# Mutations in a minibinder against Branchiostoma PNLIP

Target, PNLIP from Branchiostoma (possibly a single domain): MEPSCTSGLWWVALVLVVTTTRVNAQGLEVCYNGLGCFSNAAPFFSAQRPLSLLPQSPADVGTTFGLFTRENPTTGKRETLLAERDDLLENSTFNERKKTKFIIHGFQSNGHTSWVYDLTDELLIEGDYNVIVVDWKDGASRSYTQAAANTRVVAAETERLIRYLNNRTRADWTQMHIIGHSLGAHTAGYVGHRLGSLGRITGLDPAEPLFENSDPLVRIDPTDAAFVDIIHTDGSSILTVGFGLDQPVGDVDFYPEGGARQPGCGTESIPSKIFSDGFQGEKLCSAKGALSCSHSRAIELFTESINSPCQFTAYPCSR

Starting binder: MEDFAVFMLTNPLSKETFIEDYLLALKILTKEYKSRRGGKDGEEFLKQFQEFMSILDKFYDKNYR

Predicted structure:
Amino acid sequence: MEPSCTSGLWWVALVLVVTTTRVNAQGLEVCYNGLGCFSNAAPFFSAQRPLSLLPQSPADVGTTFGLFTRENPTTGKRETLLAERDDLLENSTFNERKKTKFIIHGFQSNGHTSWVYDLTDELLIEGDYNVIVVDWKDGASRSYTQAAANTRVVAAETERLIRYLNNRTRADWTQMHIIGHSLGAHTAGYVGHRLGSLGRITGLDPAEPLFENSDPLVRIDPTDAAFVDIIHTDGSSILTVGFGLDQPVGDVDFYPEGGARQPGCGTESIPSKIFSDGFQGEKLCSAKGALSCSHSRAIELFTESINSPCQFTAYPCSR
Amino acid sequence: MEDFAVFMLTNPLSKETFIEDYLLALKILTKEYKSRRGGKDGEEFLKQFQEFMSILDKFYDKNYR
């Protein structure tokens, strides 16, 4: 698959076949009512981000918010929440005195996948939470580059909902936790950055293409919440196929199986380092689960860790 | 990489395979862009890279969305 010394030749042939329009490297901007404006200029455009698209409209991205609670768990129909829709909020089981956990899926996924339901179930067993699923299926089903740009609109919509909940009920986002997978991890970062003082973000194998080594403003980083924890399961250099970040980007970054390809998804090497949100020093438990691809393994590890009677033990990496 | 890109354009693939090939092309071409360190050569490569990926995006929207 690696290109040869002739890679420039096929580029020229391709360009000659296409009657192309010019892509302007100068910043462009789109504005959406109630969400503000989104520029594709620096830092969203950079050497690490040579493809910086404008996000699509909120209608095209199609962000929805589905609430689950112990009063209406995953066996029931999720309750739709929407900013400025007091009727939806009042008719829901949302309770501002409970801690709220958001789940944001990633690229080519949706809010009705089995892992979203499984994670929601485990969270509701662990505690009496509001669990809000952020479903952006339409925006996530575009090309990767467009989906990556669309995360900024997903984040703005999520911020708008959180501010609405605060205004109407005094729900406290310093007590909120956002859990994001892949592109959803960076989306969580954007939400935290827009709000300020968000309680916690958990990034489950944050996406690598367009994000590795980028400016912290365009990716998840430790300033996006009071506590940012990351599980890396599919990190690799640009020369090997992996879709998750390799660089540390949280307050604590876990690298199970060294953070690279996971068991059943290719060759993996030990050591594994898994940090539970419980304190270190507990007995080590097996982290082996059902066979899965490396990028999705972070979800399984986190979900298992929520209610496991065994605690996951991790050791600090050198320095 | 050029064989890979030509294959993607001339041989329609499953949605899943197209996505995997797309992401690989994105990683490889981003690395190549960074290695050119700007200048006229880097700017010309960037223009071609952006145009190529735009064609892939349009193809995706037409055929796989």
């Amino acid at each position: 698959m690696e290109p040869s010394c002739t890679s420039g030749l096929w580029w020229v042939a391709l360009v000659l076949v296409v009657t192309t329009t010019r892509v302007n490297a100068q910043g462009l901007e789109v504005c959406y009512n109630g969400l503000g404006c989104f520029s594709n200029a620096a830092p969203f455009f950079s050497a690490q981000r040579p493809l910086s698209l404008l996000p699509q409209s909120p209608a095209d991205v199609g962000t929805t918010f589905g609430l689950f609670t112990r009063e209406n768990p995953t066996t029931g129909k999720r309750e739709t929440l929407l900013a400025e829709r007091d009727d939806l909020l009042e008719n829901s089981t949302f309770n501002e005195r409970k801690k709220t956990k958001f789940i944001i899926h990633g690229f080519q996924s949706n809010g009705h996948t089995s892992w979203v339901y499984d994670l929601t179930d485990e969270l509701l067993i662990e505690g009496d939470y509001n669990v809000i699923v952020v479903d952006w299926k339409d925006g996530a089903s575009r090309s990767y580059t467009q989906a990556a740009a669309n995360t900024r609109v997903v984040a703005a919509e999520t911020e708008r909902l959180i501010r609405y909940l605060n205004n109407r009920t005094r729900a406290d986002w310093t007590q909120m936790h956002i859990i994001g997978h892949s592109l959803g991890a960076h989306t969580a970062g954007y939400v935290g950055h827009r709000l300020g003082s968000l309680g916690r973000i958990t990034g489950l194998d944050p996406a690598e293409p367009l994000f590795e080594n980028s400016d912290p403003l365009v990716r998840i980083d430790p300033t996006d919440a009071a506590f940012v924890d990351i599980i890396h399961t599919d990190g690799s250099s640009i020369l090997t196929v992996g879709f998750g970040l390799d660089q540390p980007v949280g307050d604590v970054d876990f690298y199970p199986e060294g953070g690279a390809r996971q068991p059943g998804c290719g060759t993996e090497s030990i050591p594994s380092k898994i940090f539970s949100d419980g304190f270190q020093g507990e007995k080590l438990c097996s982290a082996k689960g059902a066979l899965s691809c490396s990028h999705s393994r972070a979800i399984e590890l986190f979900t298992e860790s929520i209610n496991s009677p065994c605690q996951f033990t991790a050791y600090p990496c050198s320095r | 990489m050029e064989d890979f890109a030509v294959f993607m354009l001339t041989n329609p693939l499953s949605k899943e395979t197209f996505i995997e090939d797309y992401l690989l092309a994105l990683k490889i071409l981003t690395k190549e862009y960074k290695s050119r360190r700007g200048g006229k050569d880097g700017e010309e490569f960037l223009k071609q890279f952006q145009e190529f990926m735009s064609i892939l995006d349009k193809f995706y929207d037409k055929n796989y969305r």

All structures and binding effects were predicted computationally, and none was measured.

## Glu2 to Lys, Leu24 to Thr

The predicted outcome of Glu2 to Lys with Leu24 to Thr was no real change in binding, so the starting design remained the reference. Neither residue at binder position 2, in helix 1, made a stable target contact. The pose shifted, and position 24 in helix 2 merely grazed target Phe243 instead of Val241.

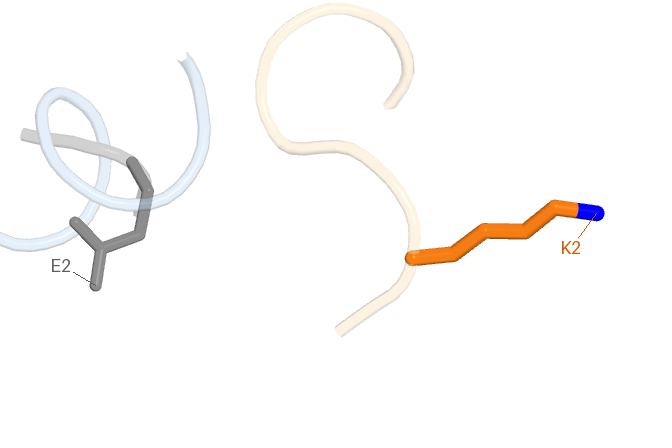
Glu2 to Lys, with the old binder overlaid on the new pose (old side chain gray, new orange; target residues, blue in close-ups, are too distant to appear here). Dashes in these pictures mark polar contacts in a single prediction; the text goes by what most predictions agree on, which may be fewer bonds.

## Glu2 to Asp, Ala5 to Ile, Ile19 to Ser

The mutant combining Glu2 to Asp, Ala5 to Ile and Ile19 to Ser was predicted to bind far worse and was discarded. It could not be placed reliably on the target. Of the three original residues, only Ile19 in helix 2 had been engaged, lying against target Phe107 and Gln108. A small, polar serine plausibly sacrificed that hydrophobic packing, although this mutation was not tested alone.

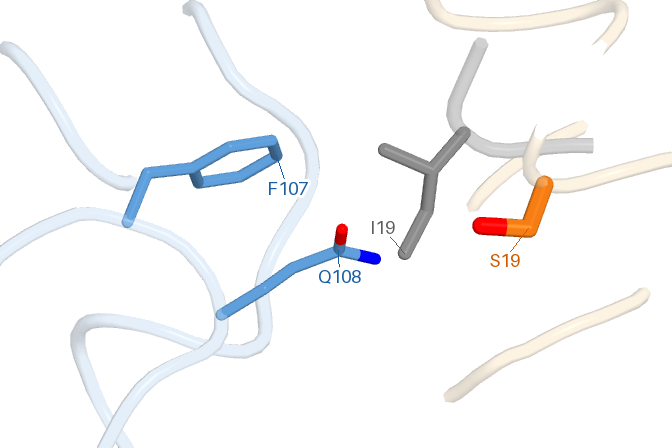
Ile19 to Ser, with target Phe107 and Gln108.

## Glu20 to Lys

On this prediction, Glu20 to Lys would strengthen binding, and the mutant became the reference. Neither side chain at this helix 2 position held a target contact, so the gain had no direct explanation. The pose shifted, however, bringing binder Thr30 against target Gln48 and binder Arg37 against target Ala47.

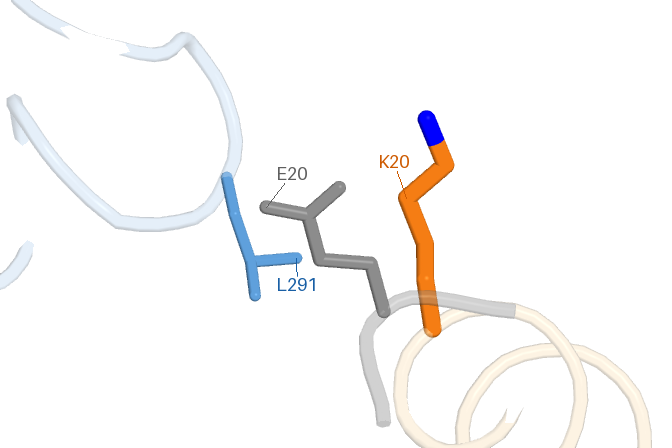
Glu20 to Lys, with target Leu291.

## Phe49 to Leu, Asp61 to Glu, Arg65 to Phe

The computed outcome of Phe49 to Leu, Asp61 to Glu and Arg65 to Phe was a gain in binding, and all three were carried forward. In helix 3, Asp61 had only brushed target Ser143, whereas the longer glutamate formed a salt bridge with target Arg142. At the binder's C terminus, phenylalanine removed a positive charge beside that arginine and lay against both it and target Ser141.

Binder Leu49 kept target Pro50 but lost target Leu51, as did binder Leu26 in the shifted pose. Better charge pairing may have outweighed these losses, but the individual contributions were unresolved.

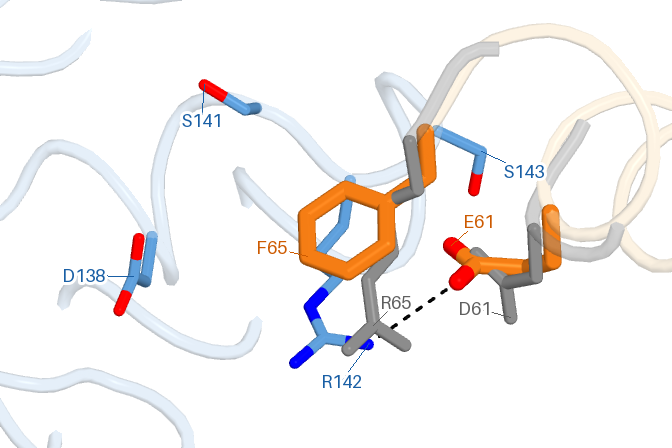
Arg65 to Phe and Asp61 to Glu, with target Asp138, Ser141, Arg142 and Ser143.

## Tyr22 to Gln, Gln48 to Val

The mutant with Tyr22 to Gln and Gln48 to Val was expected to bind far worse and was dropped. In helix 2, Tyr22 had rested on target Tyr144 and hydrogen-bonded to Thr145; glutamine scarcely reached target Ser143. Binder position 48 made no lasting contact in either form, suggesting that the lost tyrosine mattered most. In the altered pose, a salt bridge from binder Lys27 to target Glu208 and a hydrogen bond from binder Asp57 to target Thr145 did not compensate.

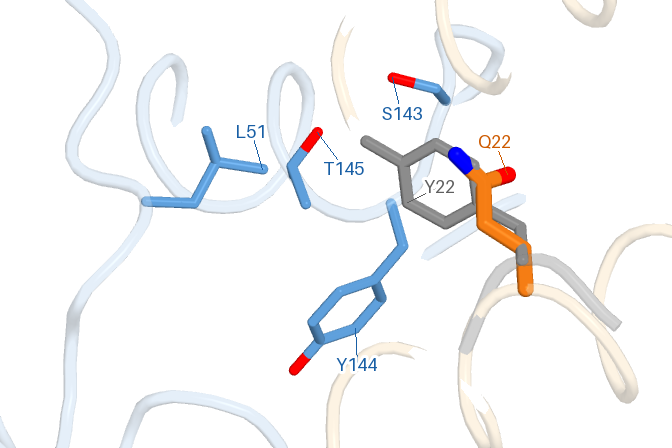
Tyr22 to Gln, with target Leu51, Ser143, Tyr144 and Thr145.

## Lys34 to Gln, Met53 to Phe

As modelled, Lys34 to Gln with Met53 to Phe made binding stronger, giving a new reference. Gln34 in helix 2 stayed against target Ala47 and added a hydrogen bond to its backbone. Phe53 in helix 3 covered target Leu51 as methionine had, but with a more rigid hydrophobic surface. Either could have helped. The pose also moved, bringing binder Phe4, Phe7 and Tyr22 against target Leu14, Trp10 and Ser143, respectively.

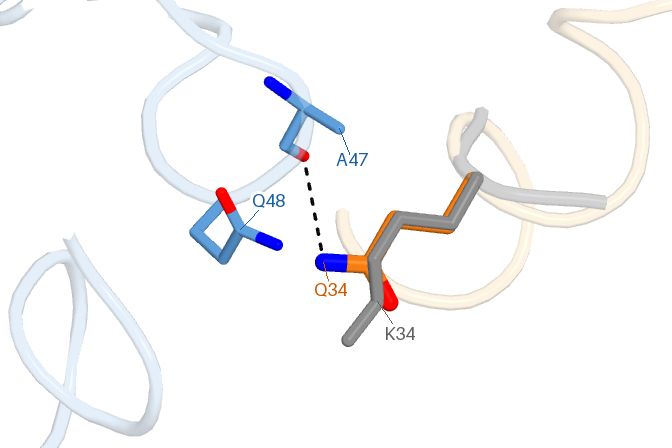
Lys34 to Gln, with target Ala47 and Gln48.

## Met8 to Trp

The predicted result of Met8 to Trp was essentially unchanged binding, and the reference stood. Met8 in helix 1 had grazed target Trp10, and the bulkier tryptophan found no stable partner. The contacts of binder Phe4 and Phe7 disappeared, suggesting that they contributed little.

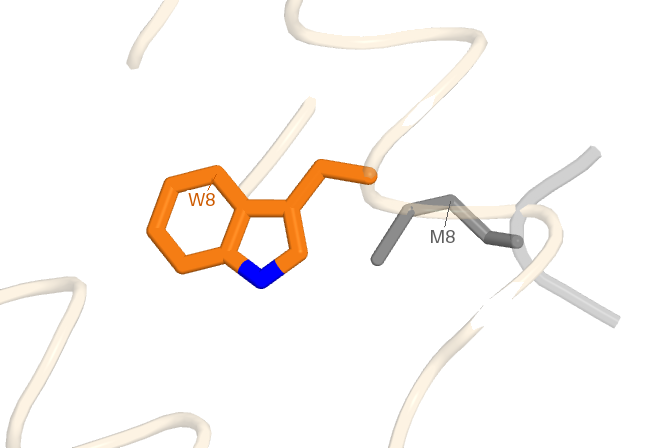
Met8 to Trp, with the old binder overlaid on the new pose and no target residue near enough to draw.

## Leu24 to Thr, Gly39 to Ser, Lys40 to Asp

The mutant carrying Leu24 to Thr, Gly39 to Ser and Lys40 to Asp was predicted to bind about equally and was not kept. Threonine gave up the leucine's packing against target Val241, and binder Phe4 and Phe7 again disengaged, without evident cost. Binder loop positions 39 and 40 had no persistent target contact before or after.

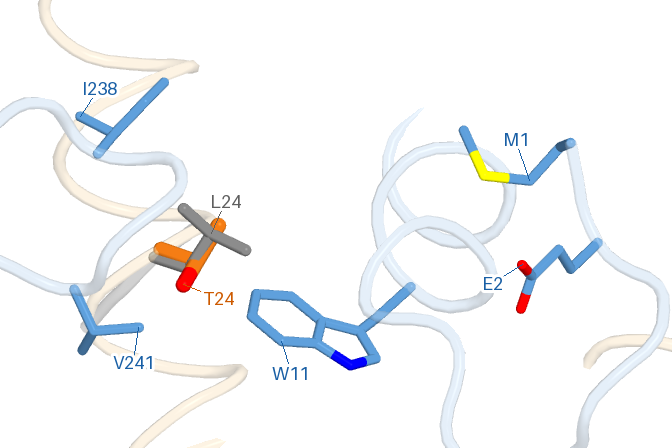
Leu24 to Thr, with target residues including Trp11, Ile238 and Val241.

## Tyr60 to Ile

On this prediction, Tyr60 to Ile would weaken binding, so it was rejected. Tyr60 in helix 3 had hydrogen-bonded to target Gln108 and the Ser141 backbone while lying across Ser141, Arg142 and Ser143. Isoleucine, whose side chain cannot hydrogen-bond, retained only Ser143, although binder Phe65 gained contact with target Gln108. This polar patch appeared to prefer a ring capable of hydrogen bonding.

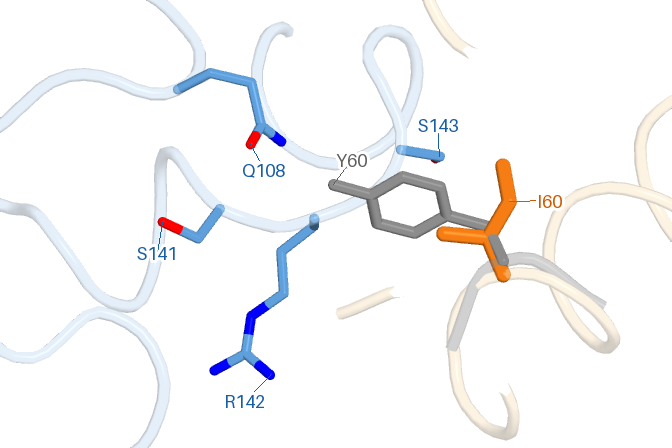
Tyr60 to Ile, with target Gln108, Ser141, Arg142 and Ser143.

## Leu13 to Phe, Phe65 to Tyr

The computed outcome of Leu13 to Phe with Phe65 to Tyr was no appreciable change in binding, and neither was retained. Binder loop position 13 remained unengaged. Tyr65 preserved the packing against target Ser141 and Arg142 and added a hydrogen bond to the latter, while binder Phe7 lost target Trp10.

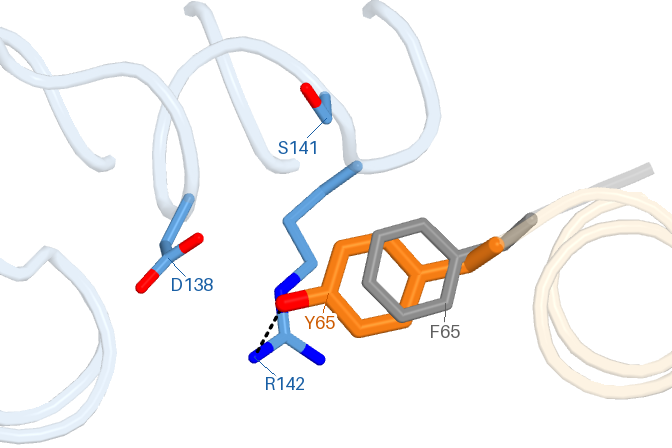
Phe65 to Tyr, with target Asp138, Ser141 and Arg142.

## Phe65 to Tyr

The single mutant Phe65 to Tyr was expected to bind about as well as the reference, which stayed in place. The hydrogen bond to target Arg142 recurred, as did the loss of binder Phe7's contact. Such a bond may gain little if it only replaces bonds to water.

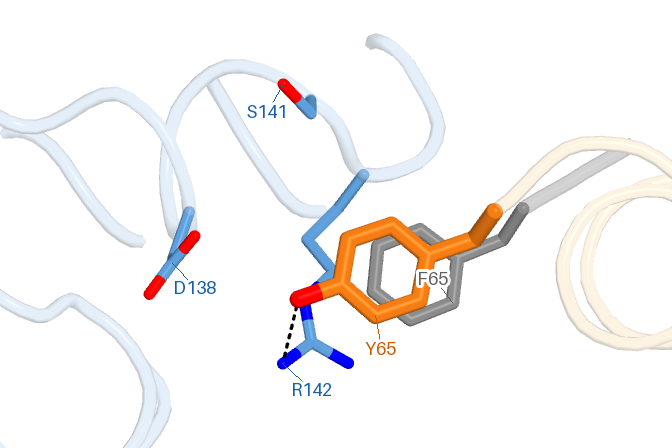
Phe65 to Tyr alone, with target Asp138, Ser141 and Arg142.

## Tyr60 to His, Phe65 to Tyr

As modelled, Tyr60 to His with Phe65 to Tyr made no real difference to binding and was not adopted. His60 lost the bond to target Gln108 but hydrogen-bonded to the backbone of Ser141 and Arg142, and rested against Arg142 and Ser143. Binder Tyr65 again bonded to target Arg142 and also reached Asp138.

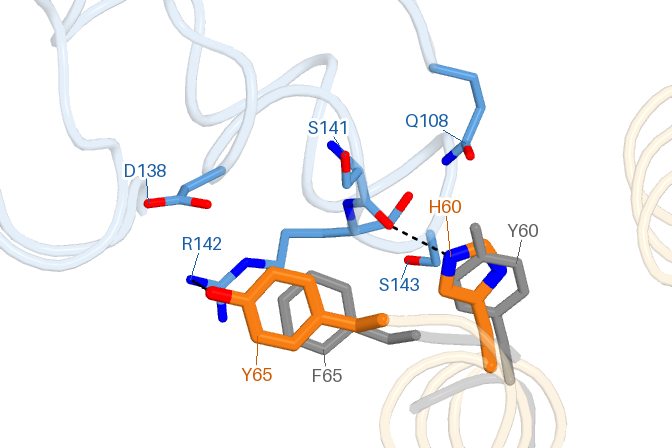
Tyr60 to His and Phe65 to Tyr, with target Gln108, Asp138, Ser141, Arg142 and Ser143.

## Tyr60 to His

The predicted outcome of Tyr60 to His alone was similar binding, leaving the reference unchanged. Histidine made the same backbone bonds; binder Phe65 gained target Asp138, while binder Phe4 and Phe7 disengaged. The contrast with isoleucine suggested that gripping target Ser141 and Arg142 mattered more than bonding to Gln108.

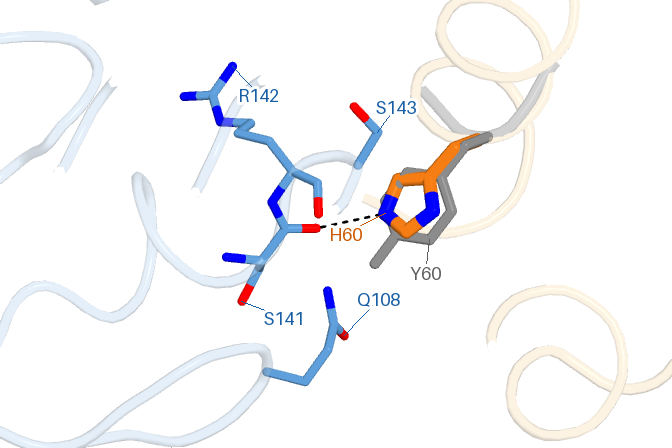
Tyr60 to His, with the old binder overlaid on the new pose beside target Gln108, Ser141, Arg142 and Ser143.

## Glu2 to Lys, Val6 to Glu, Phe65 to Tyr

The mutant combining Glu2 to Lys, Val6 to Glu and Phe65 to Tyr was computed to bind about equally and was set aside. Both charge changes fell at helix 1 positions lacking stable target contacts. Tyr65 again bonded to target Arg142, binder Glu44 gained a salt bridge with target Arg22, and binder Phe7 lost its contact.

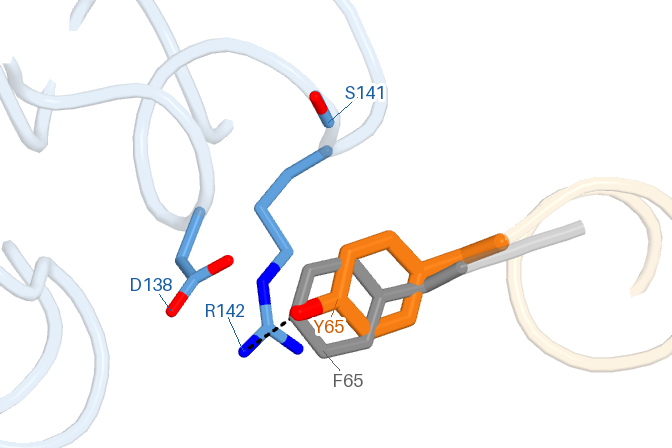
Phe65 to Tyr in the triple mutant, with target Asp138, Ser141 and Arg142.

## Asp3 to Glu, Phe65 to Tyr

On this prediction, Asp3 to Glu with Phe65 to Tyr would leave binding much the same, so the reference was kept. Lengthening the acidic side chain in helix 1 created no target contact, and Tyr65's bond to target Arg142 again brought no apparent benefit.

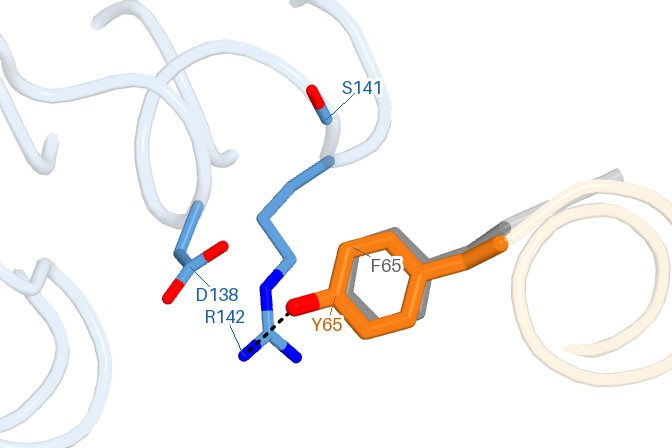
Phe65 to Tyr in the double mutant, with target Asp138, Ser141 and Arg142.

## Asp21 to Leu, Leu23 to Val

The modelled outcome of Asp21 to Leu with Leu23 to Val, both in helix 2, was no real change in binding, and neither was kept. Leu21 lost the aspartate's glancing contacts with target Ser4, Ser7 and Trp11. The smaller Val23 still met target Tyr144, Pro209 and Phe243, perhaps because the pose adjusted. Binder Lys27 and Leu49 gained target Pro209 and Leu51, respectively, while binder Phe4 and Phe7 disengaged.

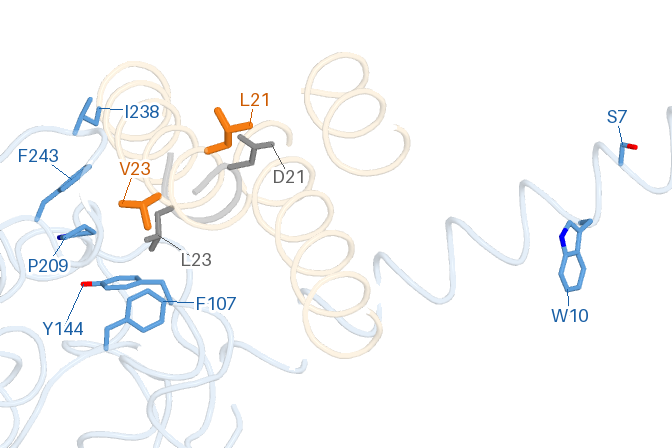
Leu23 to Val and Asp21 to Leu, with target residues including Ser7, Tyr144, Pro209 and Phe243.

## Final design

The best design carried Glu20 to Lys, Lys34 to Gln, Phe49 to Leu, Met53 to Phe, Asp61 to Glu and Arg65 to Phe. It was predicted to bind far better than the starting binder, with a confidently modelled interface.

Final binder: MEDFAVFMLTNPLSKETFIKDYLLALKILTKEYQSRRGGKDGEEFLKQLQEFFSILDKFYEKNYF

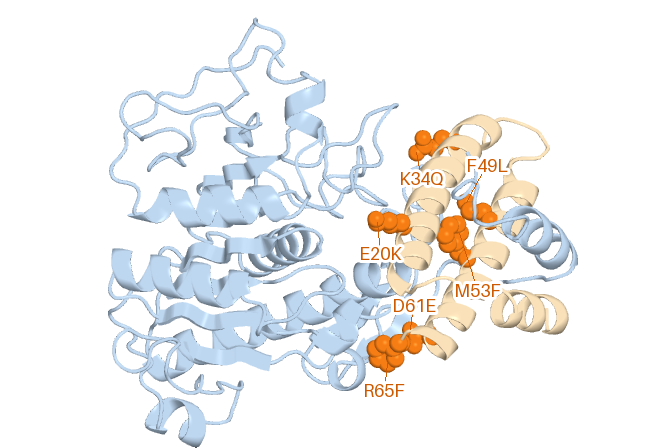
The final complex, with the target pale blue, the binder pale orange and side chains differing from the start as orange spheres.

## What the predictions favored

In binder helix 2, the predictions favored hydrophobic residues at 19, 23 and 26 against target Phe107, Tyr144, Pro209, Leu210 and Phe243, and tyrosine at 22 against target Tyr144 and Thr145. The target loop from Phe45 to Leu51 accommodated nonpolar binder residues at 46, 49 and 53, with glutamines at 34 and 50 bonding to its backbone.

Around target Ser141 to Ser143, the favored binder offered Asp57, a hydrogen-bonding ring at 60 (tyrosine or histidine), glutamate at 61 and an uncharged aromatic at 65. The predictions argued against isoleucine at 60 and, less directly because the mutations were combined, against serine at 19, glutamine at 22 and a positive charge beside target Arg142. Mutants altering helix 1 or the binder's connecting loops showed no predicted gain.